# Tuning a minibinder against a bacterial globin

The starting design is a 65-residue minibinder that lays its second and third helices against a largely helical, hydrophobic patch on a globin from Pseudomonadota.

Target sequence: MSETQDQMLARVLQGNSDAIAFCETLFAISQTLDDIVDGDKPLTTDDVYQAFWLALIELPINPFYRHFEHFVRPLMAGALQDWRDSVTLERDGDHHGRSLAFVLRDQLTGLVVQCAYLIGGSAWMAEVSAGIRRFFHDETFSAYNQELIKGVAR

Starting binder: DDELERYFERAFKASDGGAFAFFEVLERLASALSSSSNSFLAGSSREELKDIFAAAARVFVRYIQ

The predicted pose of the binder on its target:
């Protein structure tokens, strides 16, 4: 009905193909991590091989990453720890822990927002930030929480 | 081949943790790639890297199953 992910990334990253590729590489790695943790899909050797290749070869040679490495690496570390915390809080948490996990599990969206900052400055980031987060985090907490309470994890 | 898989089996068993063992193996691979001396990964061709990463992936998948 509306903008696709490809269209949204092209818009918020102002057509910067290296930044788009950087974000897509991170999303692909993140998807493999989610698949590993969720355990609800078959994980093939090729899936894991590709995640290693993306993290060790494709990401370090990406020109946007190389130019902004000093800025984005700490943010990547933070997003990764937020995701790890979300797994812990989801499994061991009460209702409040699940609400924290719900927010923390998608912190790569914050990294997309920061890429928009690096490309277009603070005014551009402020213009697009909430829309980016709404685009990626479209599941409601109520739906998320009900599936966990019933023992059906996604 | 057998030596590669034994290397990753030891690395994976030293790790404490299912999905998070992925990062332990990733860290060891990254360290080996950056070393300029005595690393079997230093100076590796693209095809050799593909074989090394495939071996790591096979061991990892066996471990998490």
């Amino acid at each position: 009905m509306s903008e696709t992910q490809d269209q949204m990334l092209a818009r918020v990253l102002q057509g910067n193909s290296d930044a788009i590729a950087f974000c897509e590489t991170l999303f692909a790695i993140s998807q493999t991590l989610d698949d590993i943790v969720d355990g609800d899909k078959p994980l093939t050797t090729d899936d894991v091989y590709q995640a290693f290749w993306l993290a060790l070869i494709e990401l370090p040679i990406n020109p946007f990453y190389r130019h902004f490495e000093h800025f984005v690496r700490p943010l990547m570390a933070g997003a990764l720890q937020d995701w790890r915390d979300s797994v812990t809080l989801e499994r061991d948490g009460d209702h409040h822990g699940r609400s924290l996990a719900f927010v923390l599990r998608d912190q790569l969206t914050g990294l997309v927002v920061q890429c928009a900052y690096l490309i277009g400055g603070s005014a551009w980031m402020a213009e697009v930030s909430a829309g980016i987060r709404r685009f990626f985090h479209d599941e409601t907490f109520s739906a998320y929480n009900q599936e966990l309470i019933k023992g059906v994890a996604r | 081949d057998d030596e590669l898989e034994r290397y990753f089996e030891r690395a994976f068993k030293a790790s404490d943790g299912g999905a998070f063992a992925f990062f332990e193996v990733l860290e060891r691979l990254a360290s080996a790639l950056s070393s300029s001396s005595n690393s079997f990964l230093a100076g590796s061709s693209r095809e050799e890297l593909k074989d090394i990463f495939a071996a790591a992936a096979r061991v990892f998948v066996r471990y998490i199953q």

On the binder's helix 2, F22, F23 and L26 cover a surface that includes the target's L33, F52 and W83. From helix 3, the binder's F53, A57 and F60 meet the stretch around the target's V48, Y49 and W53.

All structures and outcomes here are computed predictions, untested by experiment. Each round mutates the incumbent, the best design so far, and mutations always refer to the binder.

## Round 1: F22->Q + F53->W

F22 touches the target's L33, I36, V48, A51 and F52, while F53 sits among the target's Y49, F52, W53, L56 and I57. What effect should this pair have?

It is expected to diminish binding sharply, and no reliable pose emerges. A polar glutamine among greasy neighbors, an oversized tryptophan, or both could be responsible.

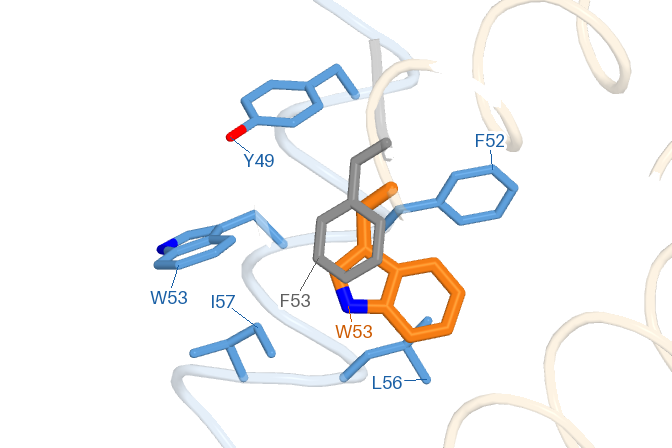
F53->W, with the old side chain in gray, the new one in orange, and the target's Y49, F52, W53, L56 and I57 in blue. In every panel, a dashed line is a polar contact in that particular model; a bond that most other predictions lack is treated as absent in the text.

## Round 2: F20->W + F60->I

F20 rests on the target's W83 and R84, and F60 on its I36 and V48. What do these mutations do to affinity?

They lower predicted affinity and leave the binder's placement uncertain. One ring grows while the other disappears, and either change might spoil the fit.

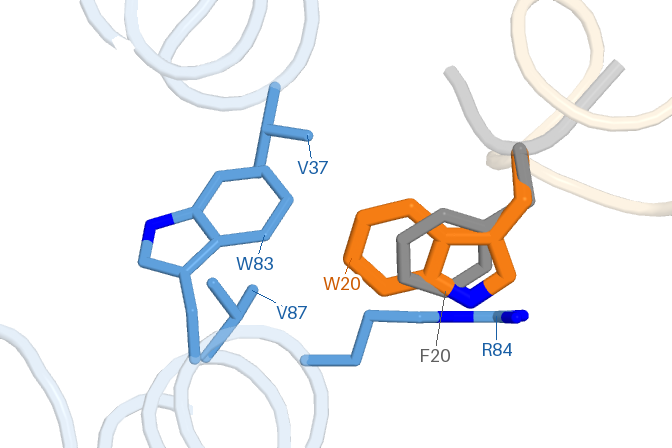
F20->W beside the target's V37, W83, R84 and V87.

## Round 3: K50->Q

K50, on helix 3, lies against the target's Y49 and W53. What does glutamine do to the interaction?

It loosens the modelled interaction, with no dependable pose. Lysine's long, positively charged side chain may suit these aromatic rings better than a shorter, neutral amide.

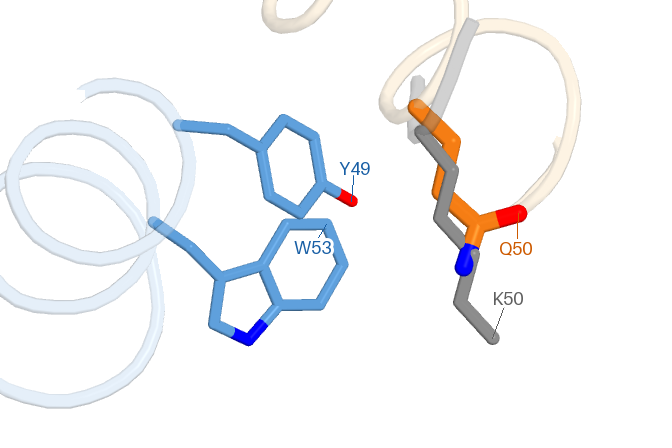
K50->Q beside the target's Y49 and W53.

## Round 4: F22->V + F53->M

Both phenylalanines contact the target's F52 and its hydrophobic neighbors. Would binding suffer with valine and methionine there?

Yes, predicted binding suffers badly, and the pose is unresolved. Both replacements are nonpolar, which suggests that at least one site also needs phenylalanine's size or shape.

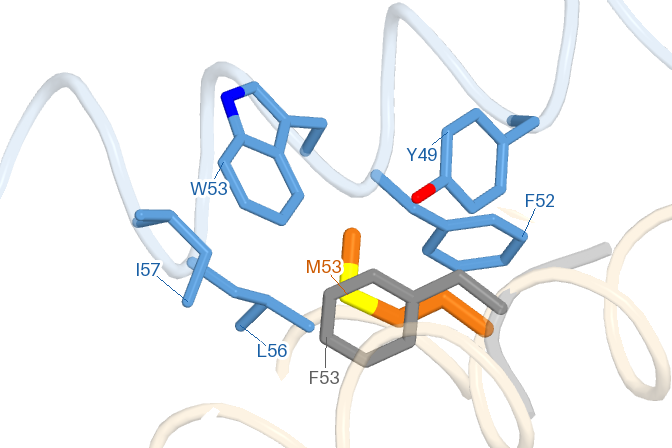
F53->M among the target's Y49, F52, W53, L56 and I57.

## Round 5: F23->W

F23 nestles against the target's L33, L80 and W83. Does tryptophan leave binding unchanged?

No, computed binding goes down, and the binder cannot be placed with confidence. The double ring may be too large for this space.

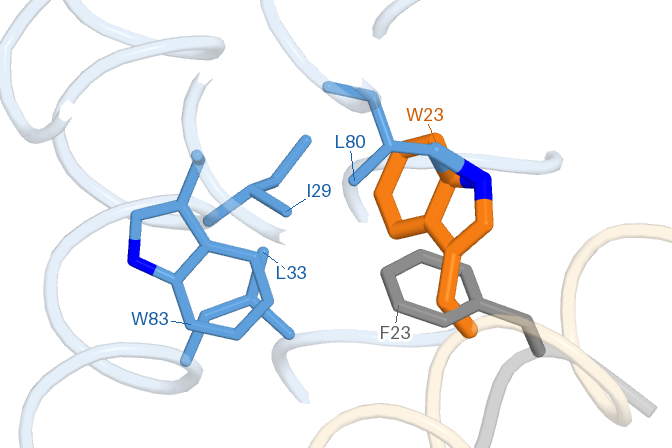
F23->W near the target's I29, L33, L80 and W83.

## Round 6: A57->Y

A57 faces the target's T45, V48 and Y49. What should we expect from tyrosine?

Binding is expected to fall steeply. No trustworthy pose remains, probably because the helices approach too closely here to admit a ring.

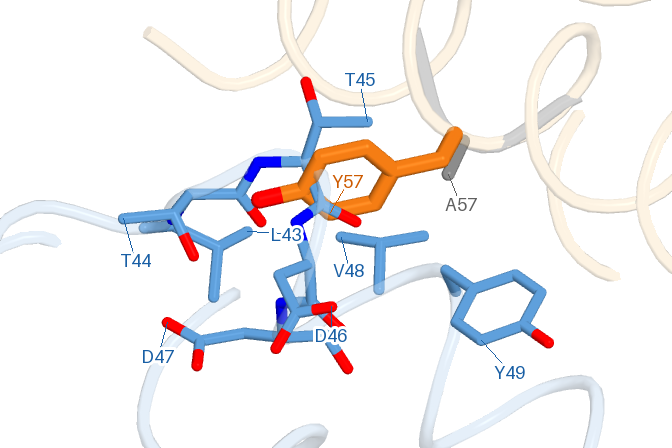
A57->Y laid onto the earlier design's pose, with target residues including T45, V48 and Y49.

## Round 7: R46->M

R46, on helix 3, leans on the target's W53. How does methionine affect affinity?

Predicted affinity drops, and the binding arrangement becomes unclear. Arginine can stack its charged end on tryptophan, so losing that attraction is a plausible cause.

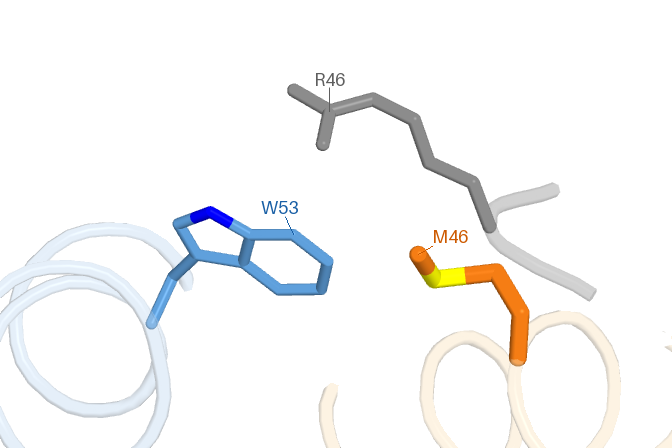
R46->M next to the target's W53.

## Round 8: A57->G

A57's methyl group tucks against the target's T45, V48 and Y49. What happens to the interaction with glycine?

It is predicted to loosen, with no settled pose, so the starting design is still the incumbent. Glycine gives up the methyl and favors helices less. Together with the tyrosine result, this suggests a site sized for alanine.

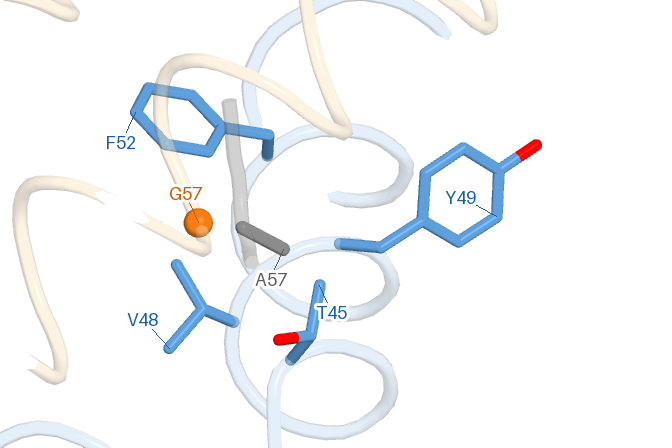
A57->G facing the target's T45, V48, Y49 and F52.

## Round 9: V25->G

V25, on helix 2, presses against the target's F52. Would binding suffer with glycine?

No, predicted binding improves greatly, and this becomes the incumbent. G25 only grazes F52. The binder's L33 now reaches the target's I57, and its I64 reaches the target's loop residue L43. Meanwhile, the binder's A19, F20 and F22 lose the target's I36, W83 and V48, respectively. Removing valine may let the helices settle differently around F52.

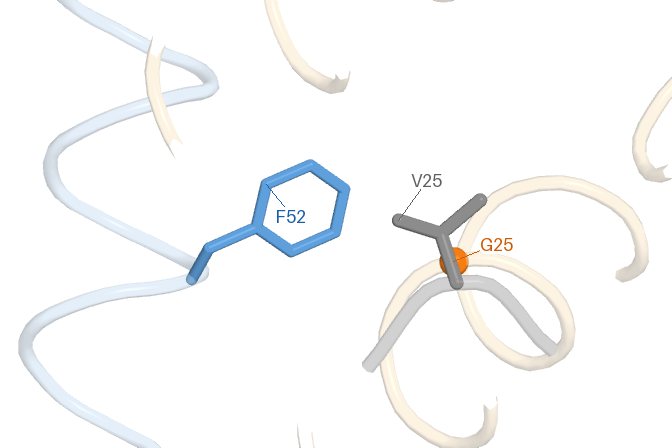
V25->G beside the target's F52.

## Round 10: L41->F

L41 sits in a binder loop with no lasting target contact. Does phenylalanine leave binding unchanged?

Yes, predicted binding is about the same, and the mutation is not kept. The ring finds no steady partner either, which likely explains the indifference.

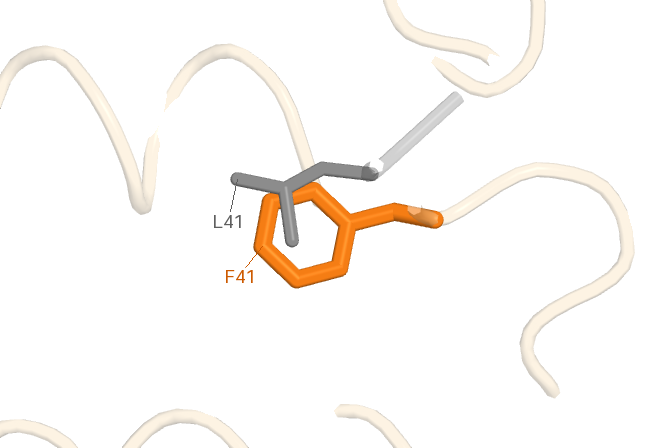
L41->F, with no target residue close enough to draw.

## Round 11: F53->H

F53 is surrounded by the target's Y49, F52, W53, L56 and I57. What is histidine's expected effect?

It is predicted to diminish binding severely, leaving no credible pose. Histidine is aromatic, but probably too small and polar for this hydrophobic cluster.

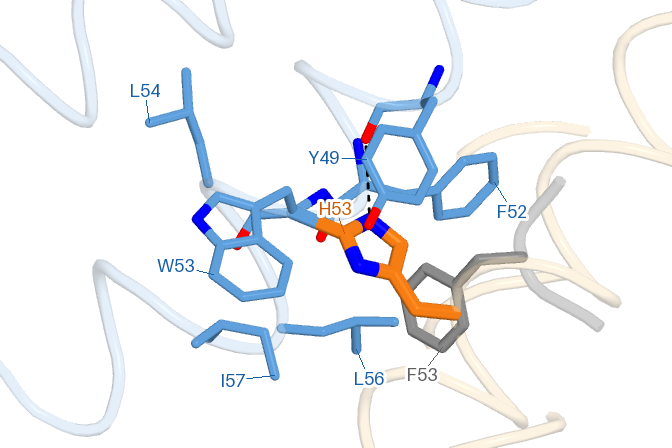
F53->H among target residues including Y49, F52, W53, L56 and I57.

## Round 12: F20->Y + R58->S

In the incumbent, F20 touches the target's R84 and V87, and R58 its T45. What does this pair do to affinity?

Nothing meaningful: computed affinity holds steady, and the incumbent stays. Y20 keeps R84 but loses V87, while S58 only brushes T45. The lost contacts seem peripheral, although the mutations could offset each other.

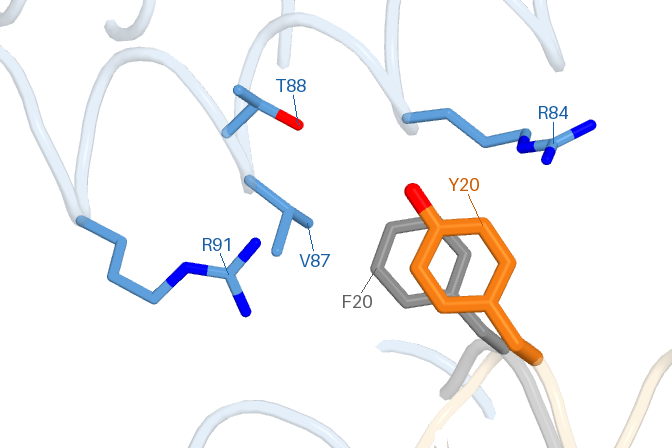
F20->Y near the target's R84, V87, T88 and R91.

## Round 13: F22->M + I64->K

F22 contacts the target's L33, I36, A51 and F52, and I64, at the end of helix 3, meets the target's L43. How does the interaction respond?

The modelled interaction loosens greatly, and the pose is uncertain. Methionine lacks the flat ring, and lysine brings charge to a leucine contact. Either could be costly.

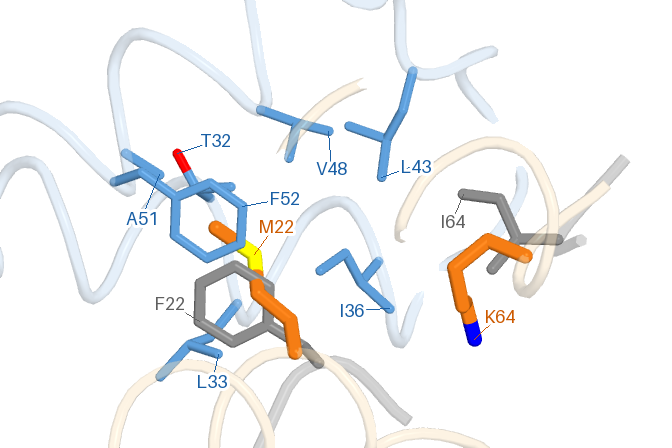
F22->M + I64->K, with target residues including L33, I36, L43, A51 and F52.

## Round 14: G18->F + K50->I

G18, in a binder loop, skims the target's I36, while K50 rests on the target's W53. Would these mutations hurt binding?

Yes, predicted binding suffers heavily, with no reliable placement. The loop may need glycine's flexibility, and replacing K50 was already unfavorable in round 3, but the two effects cannot be separated here.

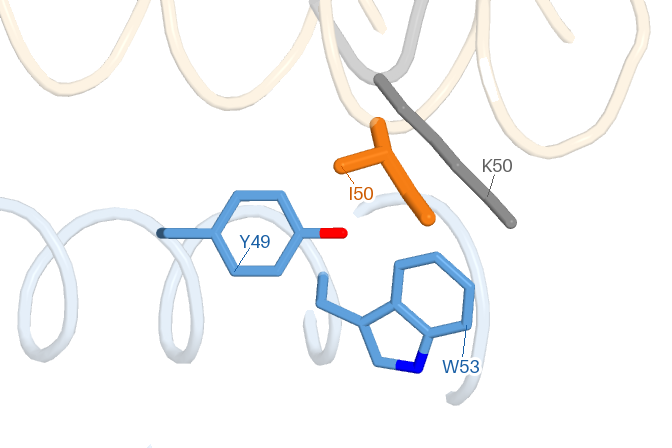
K50->I beside the target's Y49 and W53.

## Round 15: G25->F

G25 makes only glancing contact with the target's F52. Is binding unchanged with phenylalanine?

No, predicted binding goes down. F25 lies against F52, the binder's A19 picks up the target's I36 and V37, and its F20 regains the target's W83. However, the binder's I64 loses the target's L43.

This partly reverses round 9, suggesting that both valine and phenylalanine obstruct the seating that glycine allows. Bulk alone is not the explanation, since the smaller valine trails glycine by more.

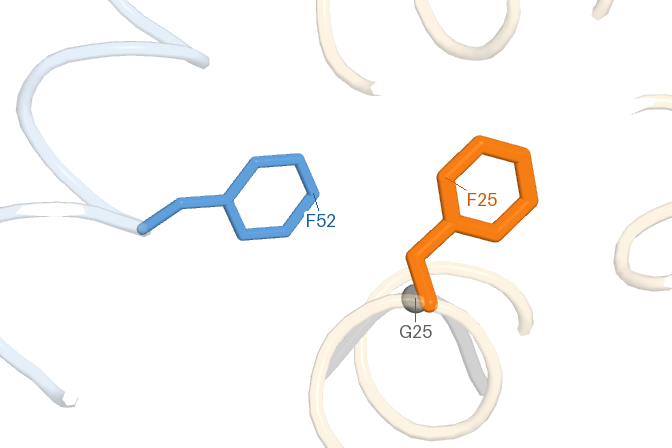
G25->F beside the target's F52.

## Round 16: S44->L + F60->L

S44 is a loop residue with no steady target partner, and F60 covers the target's I36 and V48. What should two leucines do?

They are expected to weaken binding greatly. L44 remains unengaged, and L60 keeps only V48. The binder's I64 shifts from the target's L43 to I36. Lost reach at position 60 is a likely cause, though the loop mutation may contribute.

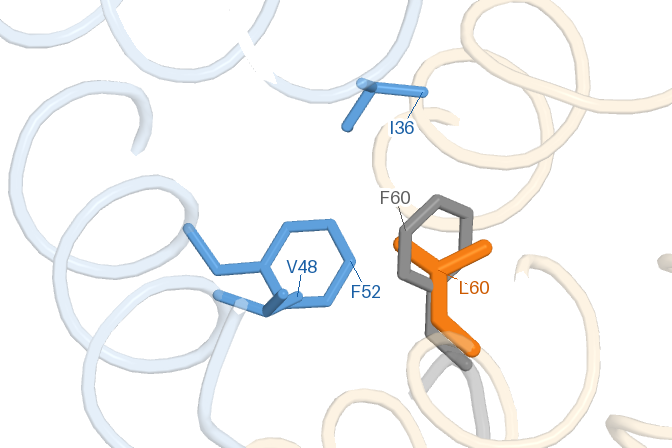
F60->L near the target's I36, V48 and F52.

## Round 17: F53->M + F60->I

F53 occupies the target's cluster from Y49 to I57, and F60 spans its I36 and V48. Where does affinity go?

Predicted affinity falls a long way. M53 misses the target's I57, and I60 trades the target's I36 for F52. The binder's L33, R46 and V61 also lose contacts, while its F22 and I64 gain the target's I29 and I36, respectively. The rearranged packing apparently cannot replace what the rings provide.

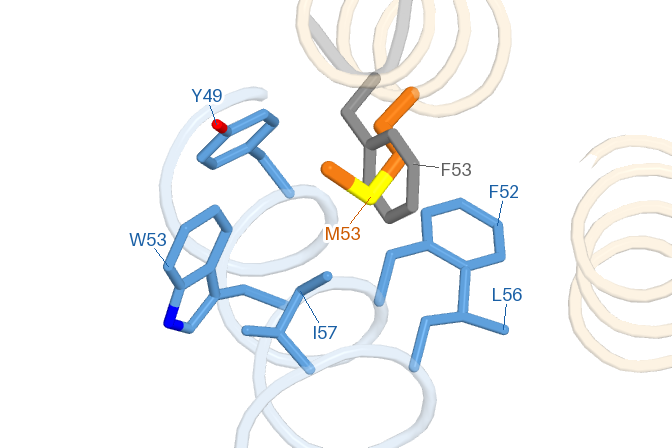
F53->M with the target's Y49, F52, W53, L56 and I57.

## Round 18: A19->E + L29->I

On helix 2, A19 touches the target's W83, and L29 its F52 and L56. What does this pair do to the interaction?

It tightens the predicted interaction, and both mutations join the incumbent. E19 keeps W83 and adds the target's V37. The binder's I29 retains leucine's partners, while its L33 lets go of the target's L56 and I57. Glutamate's longer reach or isoleucine's branching may improve the fit, but neither is tested alone.

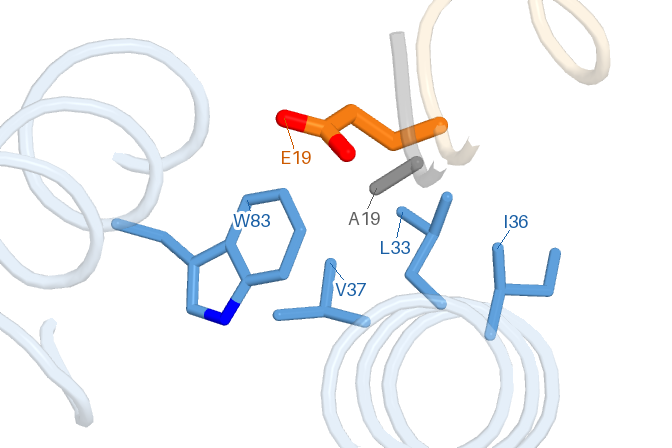
A19->E near the target's L33, I36, V37 and W83.

## Round 19: F53->H

In the updated incumbent, F53 still meets the target's Y49, F52, W53, L56 and I57. Would binding suffer with histidine in this setting?

Yes, predicted binding suffers greatly, and no convincing pose appears. As in round 11, the cluster seems poorly suited to a polar ring.

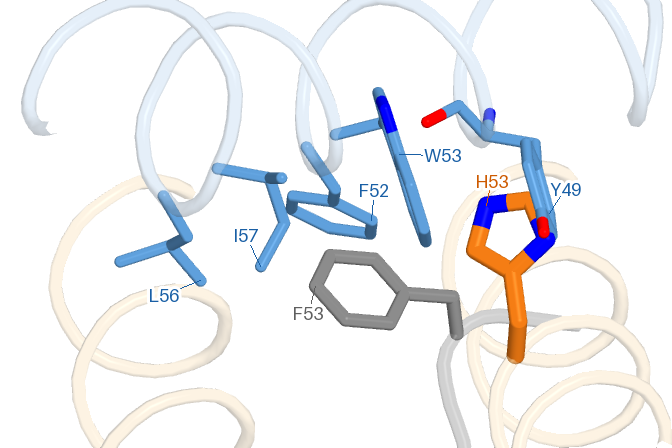
F53->H laid onto the earlier design's pose, among the target's Y49, F52, W53, L56 and I57.

## What this target wants

The best design comes from round 18 and carries A19->E + V25->G + L29->I. It is predicted to bind far better than the start, with a confidently modelled interface.

Final binder: DDELERYFERAFKASDGGEFAFFEGLERIASALSSSSNSFLAGSSREELKDIFAAAARVFVRYIQ

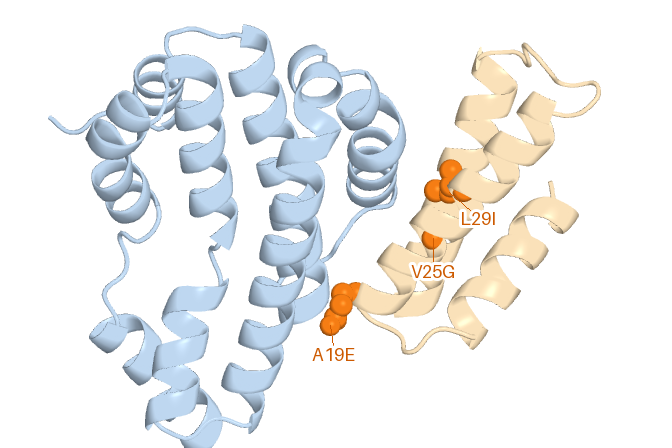
The final complex, with the target in pale blue, the binder in pale orange, and side chains that differ from the start as orange spheres.

The predictions favor a hydrophobic face built on phenylalanines: F53 in the cluster around the target's F52 and W53, F22 and F60 beside the target's I36, and F23 against its L33 and L80. The evidence is direct for F53 and F23, whereas F22 and F60 change only in paired mutations.

Around that core, they favor alanine at binder position 57 and glycine at 25, the clearest single gain. Long, positively charged side chains are preferred at 46 and 50, at least in the starting design, although neither is a steady contact in the final one. The binder's E19 and I29 are favored as a pair, and its I64 may help by reaching the target's L43.

The predictions argue against polar or non-aromatic replacements in the phenylalanine core, tryptophan at 23, tyrosine or glycine at 57, and valine or phenylalanine at 25.